# Designing an antibody Fv against YoeB

The target is the putative mRNA interferase YoeB from Gammaproteobacteria.

Target sequence: MRSISFINDSWHDYVTLEATDKKRHKKLNGIIKEMLRSDEPSQGTGQPEALKHEYSGCYSRHLSKKERLIYRFDDECIYIVSISGHYGDH

Starting Fv, with heavy and light chains each numbered sequentially: VH: EVQLVQSGGGLVKPGGSLRLSCAASGITFSNKRVSWVRQAPGKGLEWVSVIRRGGKTYYADSVKGRFTISRDNSKNTLYLQMNSLRAEDTAVYYCARDEHSSHSGPYIEYWGQGTLVTVSS VL: DIQMTQSPSSLSASVGDRVTITCRASQSIINFLNWYQQKPGKAPKLLIYAASTLQSGVPSRFSGSGSETEFTLTISSLHPDDFATYYCQQTFQSPRYTFGQGTKVEIK

Structure prediction before any mutation:
Amino acid sequence: MRSISFINDSWHDYVTLEATDKKRHKKLNGIIKEMLRSDEPSQGTGQPEALKHEYSGCYSRHLSKKERLIYRFDDECIYIVSISGHYGDH
Amino acid sequence: EVQLVQSGGGLVKPGGSLRLSCAASGITFSNKRVSWVRQAPGKGLEWVSVIRRGGKTYYADSVKGRFTISRDNSKNTLYLQMNSLRAEDTAVYYCARDEHSSHSGPYIEYWGQGTLVTVSS
Amino acid sequence: DIQMTQSPSSLSASVGDRVTITCRASQSIINFLNWYQQKPGKAPKLLIYAASTLQSGVPSRFSGSGSETEFTLTISSLHPDDFATYYCQQTFQSPRYTFGQGTKVEIK
Repeated sequence: MRSISFINDSWHDYVTLEATDKKRHKKLNGIIKEMLRSDEPSQGTGQPEALKHEYSGCYSRHLSKKERLIYRFDDECIYIVSISGHYGDH
Repeated sequence: EVQLVQSGGGLVKPGGSLRLSCAASGITFSNKRVSWVRQAPGKGLEWVSVIRRGGKTYYADSVKGRFTISRDNSKNTLYLQMNSLRAEDTAVYYCARDEHSSHSGPYIEYWGQGTLVTVSS
Repeated sequence: DIQMTQSPSSLSASVGDRVTITCRASQSIINFLNWYQQKPGKAPKLLIYAASTLQSGVPSRFSGSGSETEFTLTISSLHPDDFATYYCQQTFQSPRYTFGQGTKVEIK
């Protein structure tokens, strides 16, 4: 079972999500639990999609119609990069 | 006090073999990602091999099939068995233990002192 | 593999100078960037991880900045102990972590 790491602001965003959007928080928790138990976190719930170009090596999954989980992984860890799809937003 | 103490280097002819050792104290190698990194004279750092906490091993293409990484958890010791040595394997070899926090990717906090391997006719 | 390019390859500086070393990645590595200091005959020493987080025990004159593809190590006021070679390392692409070629900081 892999460990989990929250990169940049994603820990703060995760903590605040429980108070601001319980549905998305529950969806995210389900995805995280699935990924930690999976041999292949590139597959599963939320239509995982490999990102291209500058973000090659990361994946996205839907948390809602507009919001995405951006993550990556290696053999030891799942890295949560962005919860709102704001990675790289200005 | 954390120490990674290396041994086993030396001078060897091409085609020969050596076994490097790295003994840890103050930290554990079990259930951790542990690596060998080498540095040819006057050159930069090059990753060589890793053994993951699940026991799976990976190698740089330049050493695959010739080098074998292993560890003995009861002795808290990492090994690198080097066979069919070539001149281009001449380097200082470092053992290294990866860390990561709940807020970062991997980084190498602990390094051994380095062991020189010289492959020469 | 992700290419890491350091600039400059070497520099000469005096005690008290501000020194800046840059590291460029061939693709985004987010903040999966570490900096190491190495003195002749010694193992590398971790200075900074996650692009900007100072390792415990490292003097506050060292700082790191940047993200994605461009990263900077800064020494605000150079000390005699800081003459060394500095390496950046990406740990985004597992397990083949790559290092920059190094930047040697020499006394003038």

All structures and outcomes here are computed, and none is an experimental measurement.

## Variant 1

Are heavy H103M and light N31V likely to harm binding?

Prediction: Yes, severely. The variant has no reliable pose, so its contacts are unknown. In the starting design, heavy His103 hydrogen-bonds through its backbone to target Ser5, and light Asn31 to target Asn8. Valine cannot form a side-chain hydrogen bond, which may matter, but either swap could be responsible. The start remains the incumbent, the best design so far.

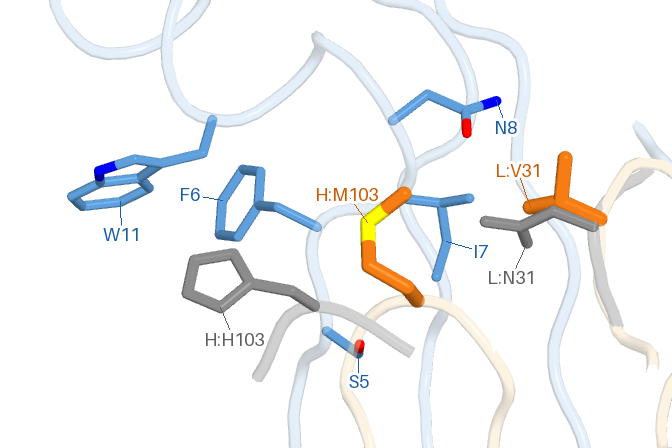
Heavy H103M and light N31V overlaid on the earlier pose near target Ser5 and Asn8, with old side chains gray, new ones orange and target residues blue. Here and below, any dashes link polar atoms that lie close in one sampled model; only those that persist from model to model count as bonds in the text.

## Variant 2

Does the Fv bind better with heavy S101R and light S94P?

Prediction: No, worse. The backbone of heavy Ser101 bonds to target Ser5, while light Ser94 only grazes target Asp74. Bulky arginine might crowd the former contact, or proline might distort CDR-L3, but the pose is too uncertain to tell. Neither is kept.

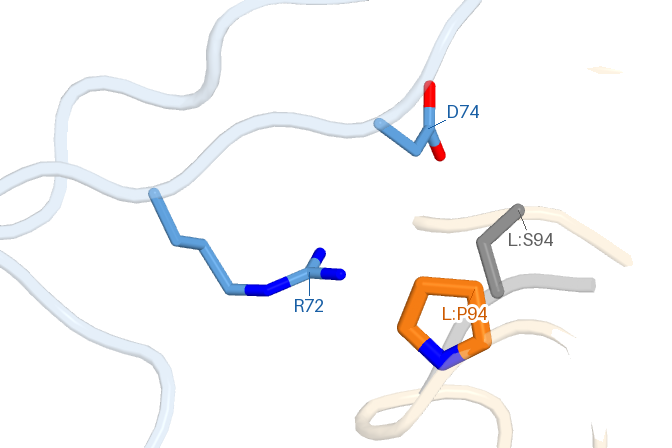
Light S94P near target Arg72 and Asp74.

## Variant 3

After heavy R53Y, Y58D and G105M, how well does the Fv bind?

Prediction: Probably far less well. Heavy Arg53 lies against target Glu76 and bonds to it through the backbone. Heavy Tyr58 has no consistent contact, and heavy Gly105 brushes target Ile7 and Tyr79. Methionine may not fit where glycine does, though without a dependable pose no swap can be singled out. The incumbent stands.

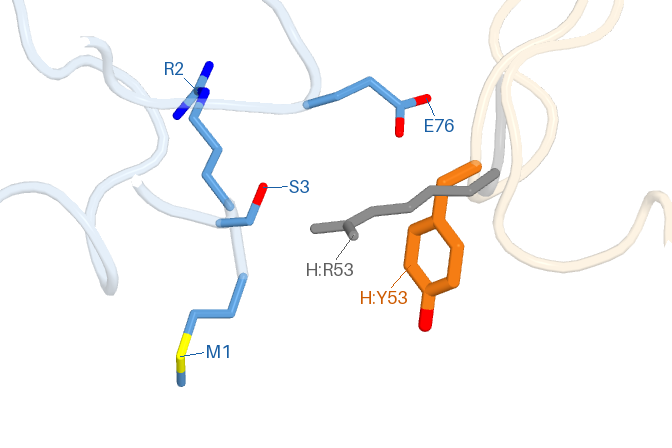
Heavy R53Y overlaid on the earlier pose near target Arg2 and Glu76.

## Variant 4

Would heavy S101T with light N31P bind less well than the incumbent?

Prediction: Yes, much less well, and the model cannot place the variant with confidence. Threonine adds a branch where heavy Ser101 meets target Ser5. Proline, like valine earlier, removes the light Asn31 amide that could bond to target Asn8. That shared loss is suggestive but never tested alone. Both swaps are dropped.

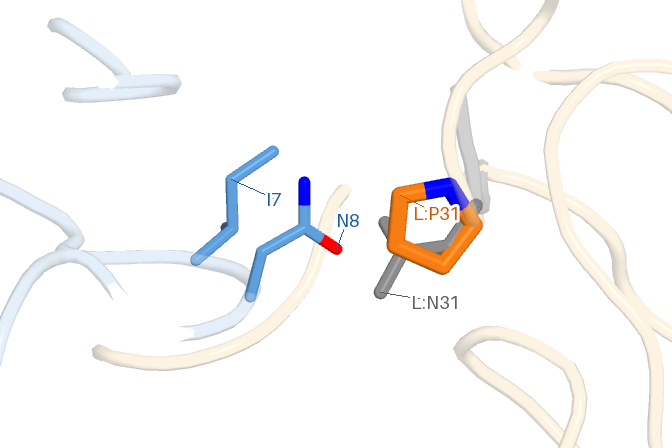
Light N31P beside target Ile7 and Asn8.

## Variant 5

Can I order heavy G54R with H100Q without worrying about losing binding?

Prediction: Yes, binding should improve. Heavy His100 bonded to target Ser3 and rested against target Cys77. Glutamine keeps the Cys77 contact and trades Ser3 for packing and a hydrogen bond with target Tyr79, plausibly helped by its flexible amide side chain.

Heavy Arg54 grazes target Met1 and Glu76, where glycine had no consistent contact. Heavy Arg52 gains packing and a salt bridge with target Glu76, while heavy Pro106 loses its packing against target Tyr79. The swaps share the credit, and this variant becomes the incumbent.

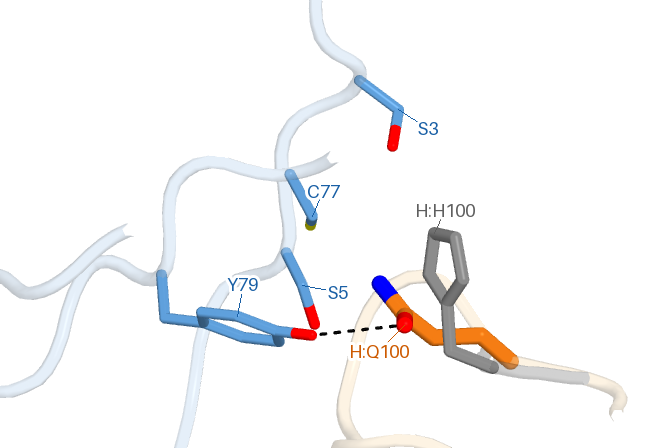
Heavy H100Q among target Ser3, Cys77 and Tyr79.

## Variant 6

Are light F92I and S94G likely to harm binding?

Prediction: Yes, badly. In the incumbent, light Phe92 lies against target Arg72 and bonds to it through the backbone, while light Ser94 rests against target Asp74. Isoleucine lacks the aromatic face that suits arginine, and glycine may loosen the loop. No trustworthy pose emerges to check either idea, and both swaps are discarded.

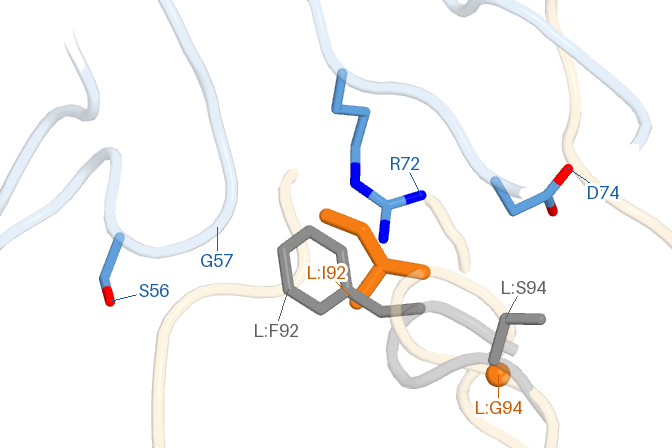
Light F92I and S94G overlaid on the earlier pose near target Arg72 and Asp74.

## Variant 7

Does the Fv bind better with heavy R53S and light F92Y?

Prediction: Yes, better. Light Tyr92 preserves phenylalanine's contacts with target Arg72 and adds a hydrogen bond to the backbone of target Ser56, as its hydroxyl allows. Heavy Ser53 replaces arginine's salt bridge to target Glu76 with a hydrogen bond, keeping the packing and backbone bond.

The new hydrogen bonds may outweigh the apparent costs: heavy Arg52 loses its salt bridge to target Asp75, and heavy Arg54 approaches the like-charged target Arg2. Both swaps are carried forward.

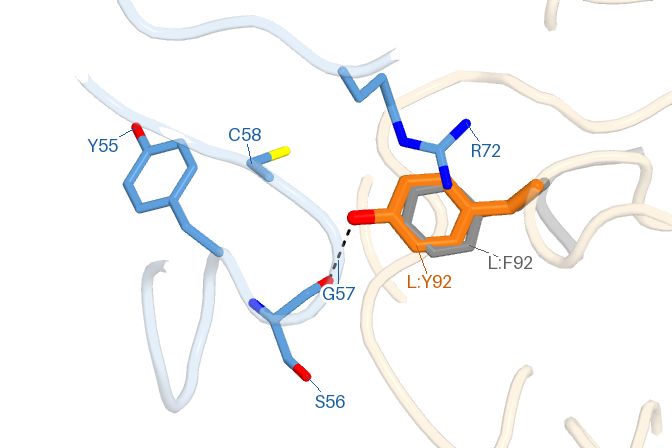
Light F92Y beside target Ser56 and Arg72.

## Variant 8

After light I30T, how well does the Fv bind?

Prediction: Probably much less well, with no settled pose. Light Ile30 nestles against target Val81, a hydrophobic pairing. Threonine is also branched, but smaller and polar, so it likely covers valine poorly. Because this swap comes alone, the loss can be assigned to it. Isoleucine stays.

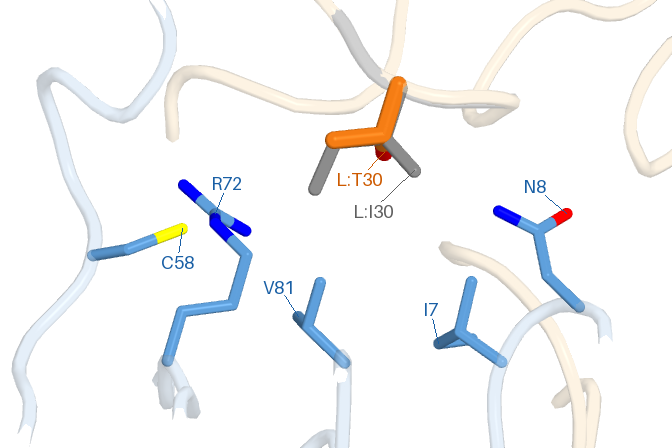
Light I30T overlaid on the earlier pose near target Ile7 and Val81.

## Variant 9

Would heavy S101T and P106I with light Y92L bind less well than the incumbent?

Prediction: Yes, far less well. Leucine removes both the ring against target Arg72 and the hydroxyl that can reach target Ser56. The heavy swaps alter CDR-H3 where Ser101 bonds to target Ser5 and Pro106 skims target Asp74 and Tyr79. Losing the ring is a plausible cause, but the pose is unreliable and the effects are inseparable. Nothing is kept.

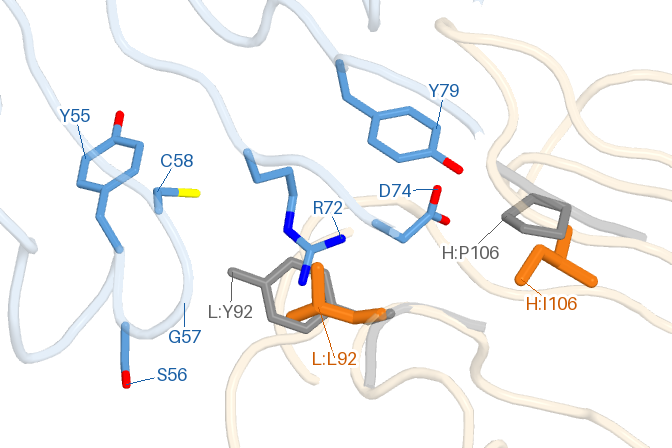
Light Y92L and heavy P106I overlaid on the earlier pose near target Ser56, Arg72 and Tyr79.

## Variant 10

Can I order heavy S53R and G105T with light F32S without worrying about losing binding?

Prediction: No, binding likely drops sharply, and no convincing pose is found. Light Phe32 sits against target Ile7, Arg72 and Tyr79, a surface serine is too small to cover. Threonine adds bulk at heavy Gly105, close to the same Ile7 and Tyr79. Heavy Arg53 served in earlier incumbents, which makes the other swaps likelier suspects. All are rejected.

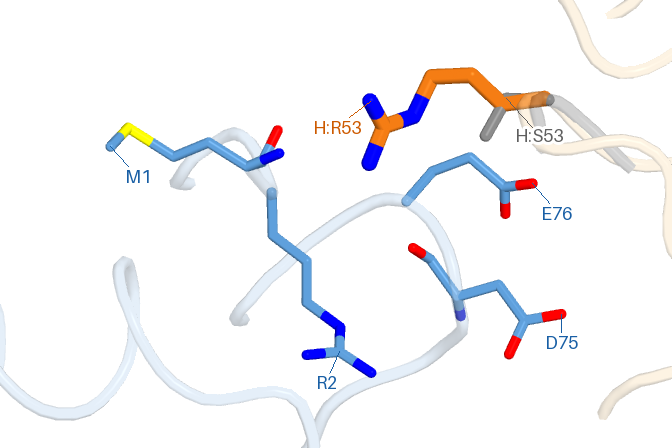
Heavy S53R overlaid on the earlier pose near target Asp75 and Glu76.

## Variant 11

Is heavy R52S likely to harm binding?

Prediction: No, it is likely beneficial. Heavy Arg52 formed salt bridges with target Asp74 and Glu76 and lay against Glu76. Serine instead touches and hydrogen-bonds to target Asp75. Heavy Arg54 now also rests against Asp75, and heavy Pro106 regains its packing with target Tyr79. The small side chain may let this acidic turn sit more snugly, outweighing the lost charge pairing. The swap joins the incumbent.

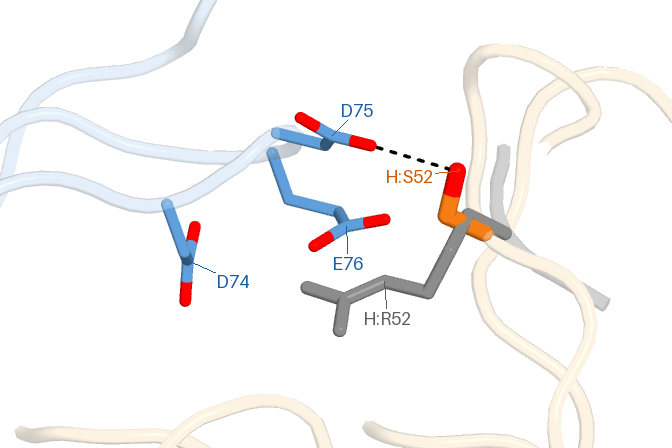
Heavy R52S beside target Asp74, Asp75 and Glu76.

## Variant 12

Does the Fv bind better with light I30P, F32Y and S94T?

Prediction: No, far worse. Proline replaces the isoleucine covering target Val81 and may reshape CDR-L1. Tyrosine adds a hydroxyl to the ring contacting target Ile7, Arg72 and Tyr79, while threonine enlarges a residue just within reach of target Asp74. Variant 8 makes light position 30 a suspect, though the uncertain pose cannot confirm it. The incumbent is unchanged.

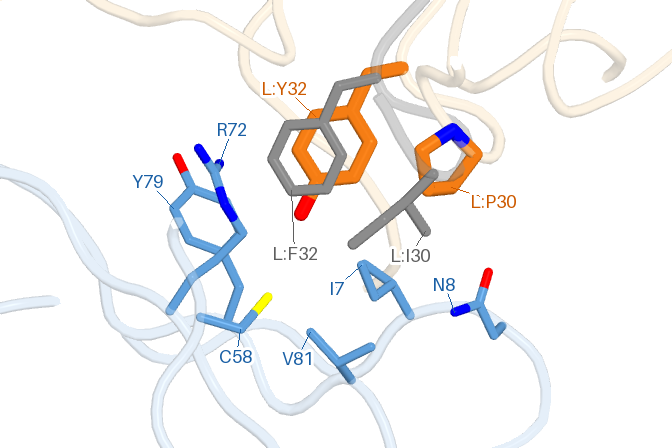
Light F32Y and I30P near target Ile7, Arg72, Tyr79 and Val81.

## Variant 13

After heavy S53D and light S28D, how well does the Fv bind?

Prediction: Probably far less well. Heavy Ser53 hydrogen-bonds to target Glu76 and the backbone of target Asp75, while light Ser28 brushes target Glu54. Each swap therefore puts a negative charge beside an acidic residue. Repulsion is a reasonable inference, although the variant has no dependable pose. Both serines stay.

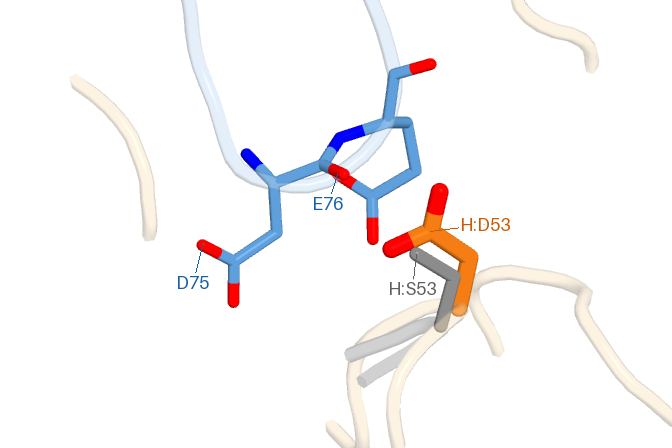
Heavy S53D overlaid on the earlier pose beside target Asp75 and Glu76.

## Variant 14

Would heavy Q100T and H103D with light F32Y bind less well than the incumbent?

Prediction: Yes, by a wide margin, and its placement is unresolved. Threonine may be too short to reproduce the contacts of heavy Gln100 with target Cys77 and Tyr79. Aspartate introduces a charge where heavy His103 meets target Ser5. Light Tyr32 again appears in a losing combination, which does not establish that its hydroxyl is at fault. None is retained.

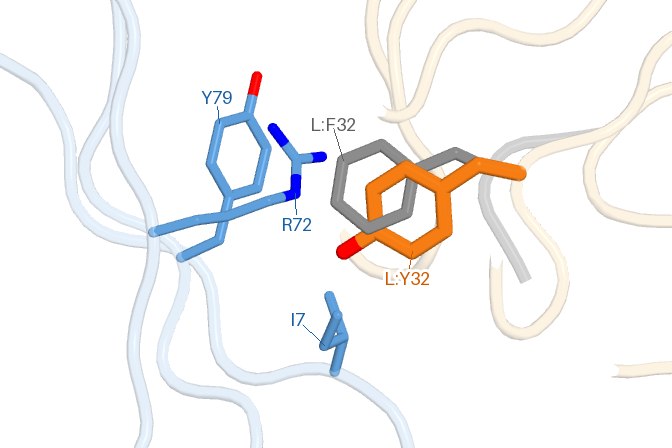
Light F32Y among target Ile7, Arg72 and Tyr79.

## Variant 15

Can I order light S28K, T91V and Y97H without worrying about losing binding?

Prediction: Yes, binding should improve. Light Lys28 lies against target Glu54 and forms a salt bridge, where serine made only glancing contact. Light position 91 has no consistent target contact before or after, and light His97 loses tyrosine's faint touch on target Asp74.

Heavy Gln100 loses its packing with target Tyr79, and heavy Ser101 its backbone bond to target Ser5. The salt bridge is the most visible explanation for the gain, but it is not isolated. All three swaps are kept.

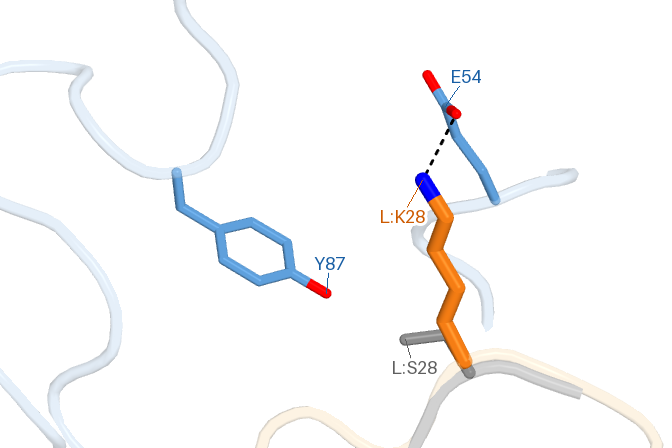
Light S28K near target Glu54 and Tyr87.

## The final design

Variant 15 is the best overall, with a confidently modelled interface and far better predicted binding than the start. It carries heavy R52S, R53S, G54R and H100Q, and light S28K, T91V, F92Y and Y97H.

Final sequence: VH: EVQLVQSGGGLVKPGGSLRLSCAASGITFSNKRVSWVRQAPGKGLEWVSVISSRGKTYYADSVKGRFTISRDNSKNTLYLQMNSLRAEDTAVYYCARDEQSSHSGPYIEYWGQGTLVTVSS VL: DIQMTQSPSSLSASVGDRVTITCRASQKIINFLNWYQQKPGKAPKLLIYAASTLQSGVPSRFSGSGSETEFTLTISSLHPDDFATYYCQQVYQSPRHTFGQGTKVEIK

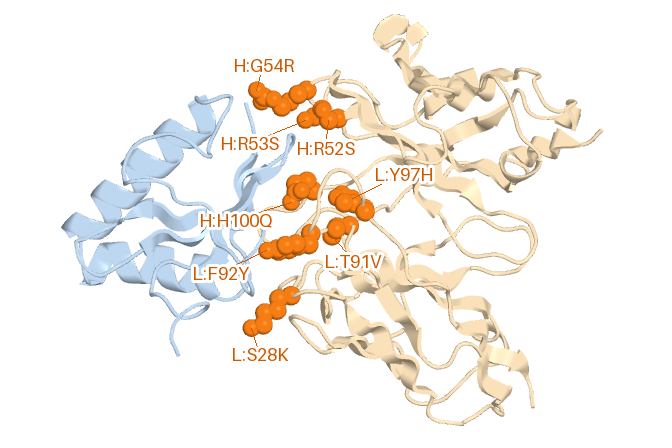
The final complex, with the target pale blue, the binder pale orange and side chains that differ from the start shown as orange spheres.

## What this target wants

The predictions favor small hydroxyl side chains at heavy 52 and 53, hydrogen-bonding to target Asp75 and Glu76. Positive charge fits nearby: in the final model, heavy Lys56 pairs with target Asp75 and heavy Arg54 with target Asp39, despite Arg54's closeness to target Arg2. In CDR-H3, they favor glutamine at 100 beside target Cys77 and Tyr79, and backbone bonds from 102 through 104 to target Ser5 and Phe6.

On the light chain, they favor lysine at 28 for target Glu54, hydrophobic isoleucine at 30 for Val81, asparagine at 31 for Asn8, phenylalanine at 32 for Ile7, Arg72 and Tyr79, and tyrosine at 92 for Arg72 and Ser56.

They disfavor threonine at light 30, the one loss traced to a single swap. More tentatively, since the evidence comes from combinations, they argue against acidic residues facing the target's acidic loops, losing the rings at light 32 and 92, new prolines in the light CDRs, and altering heavy 101, 103 or 105.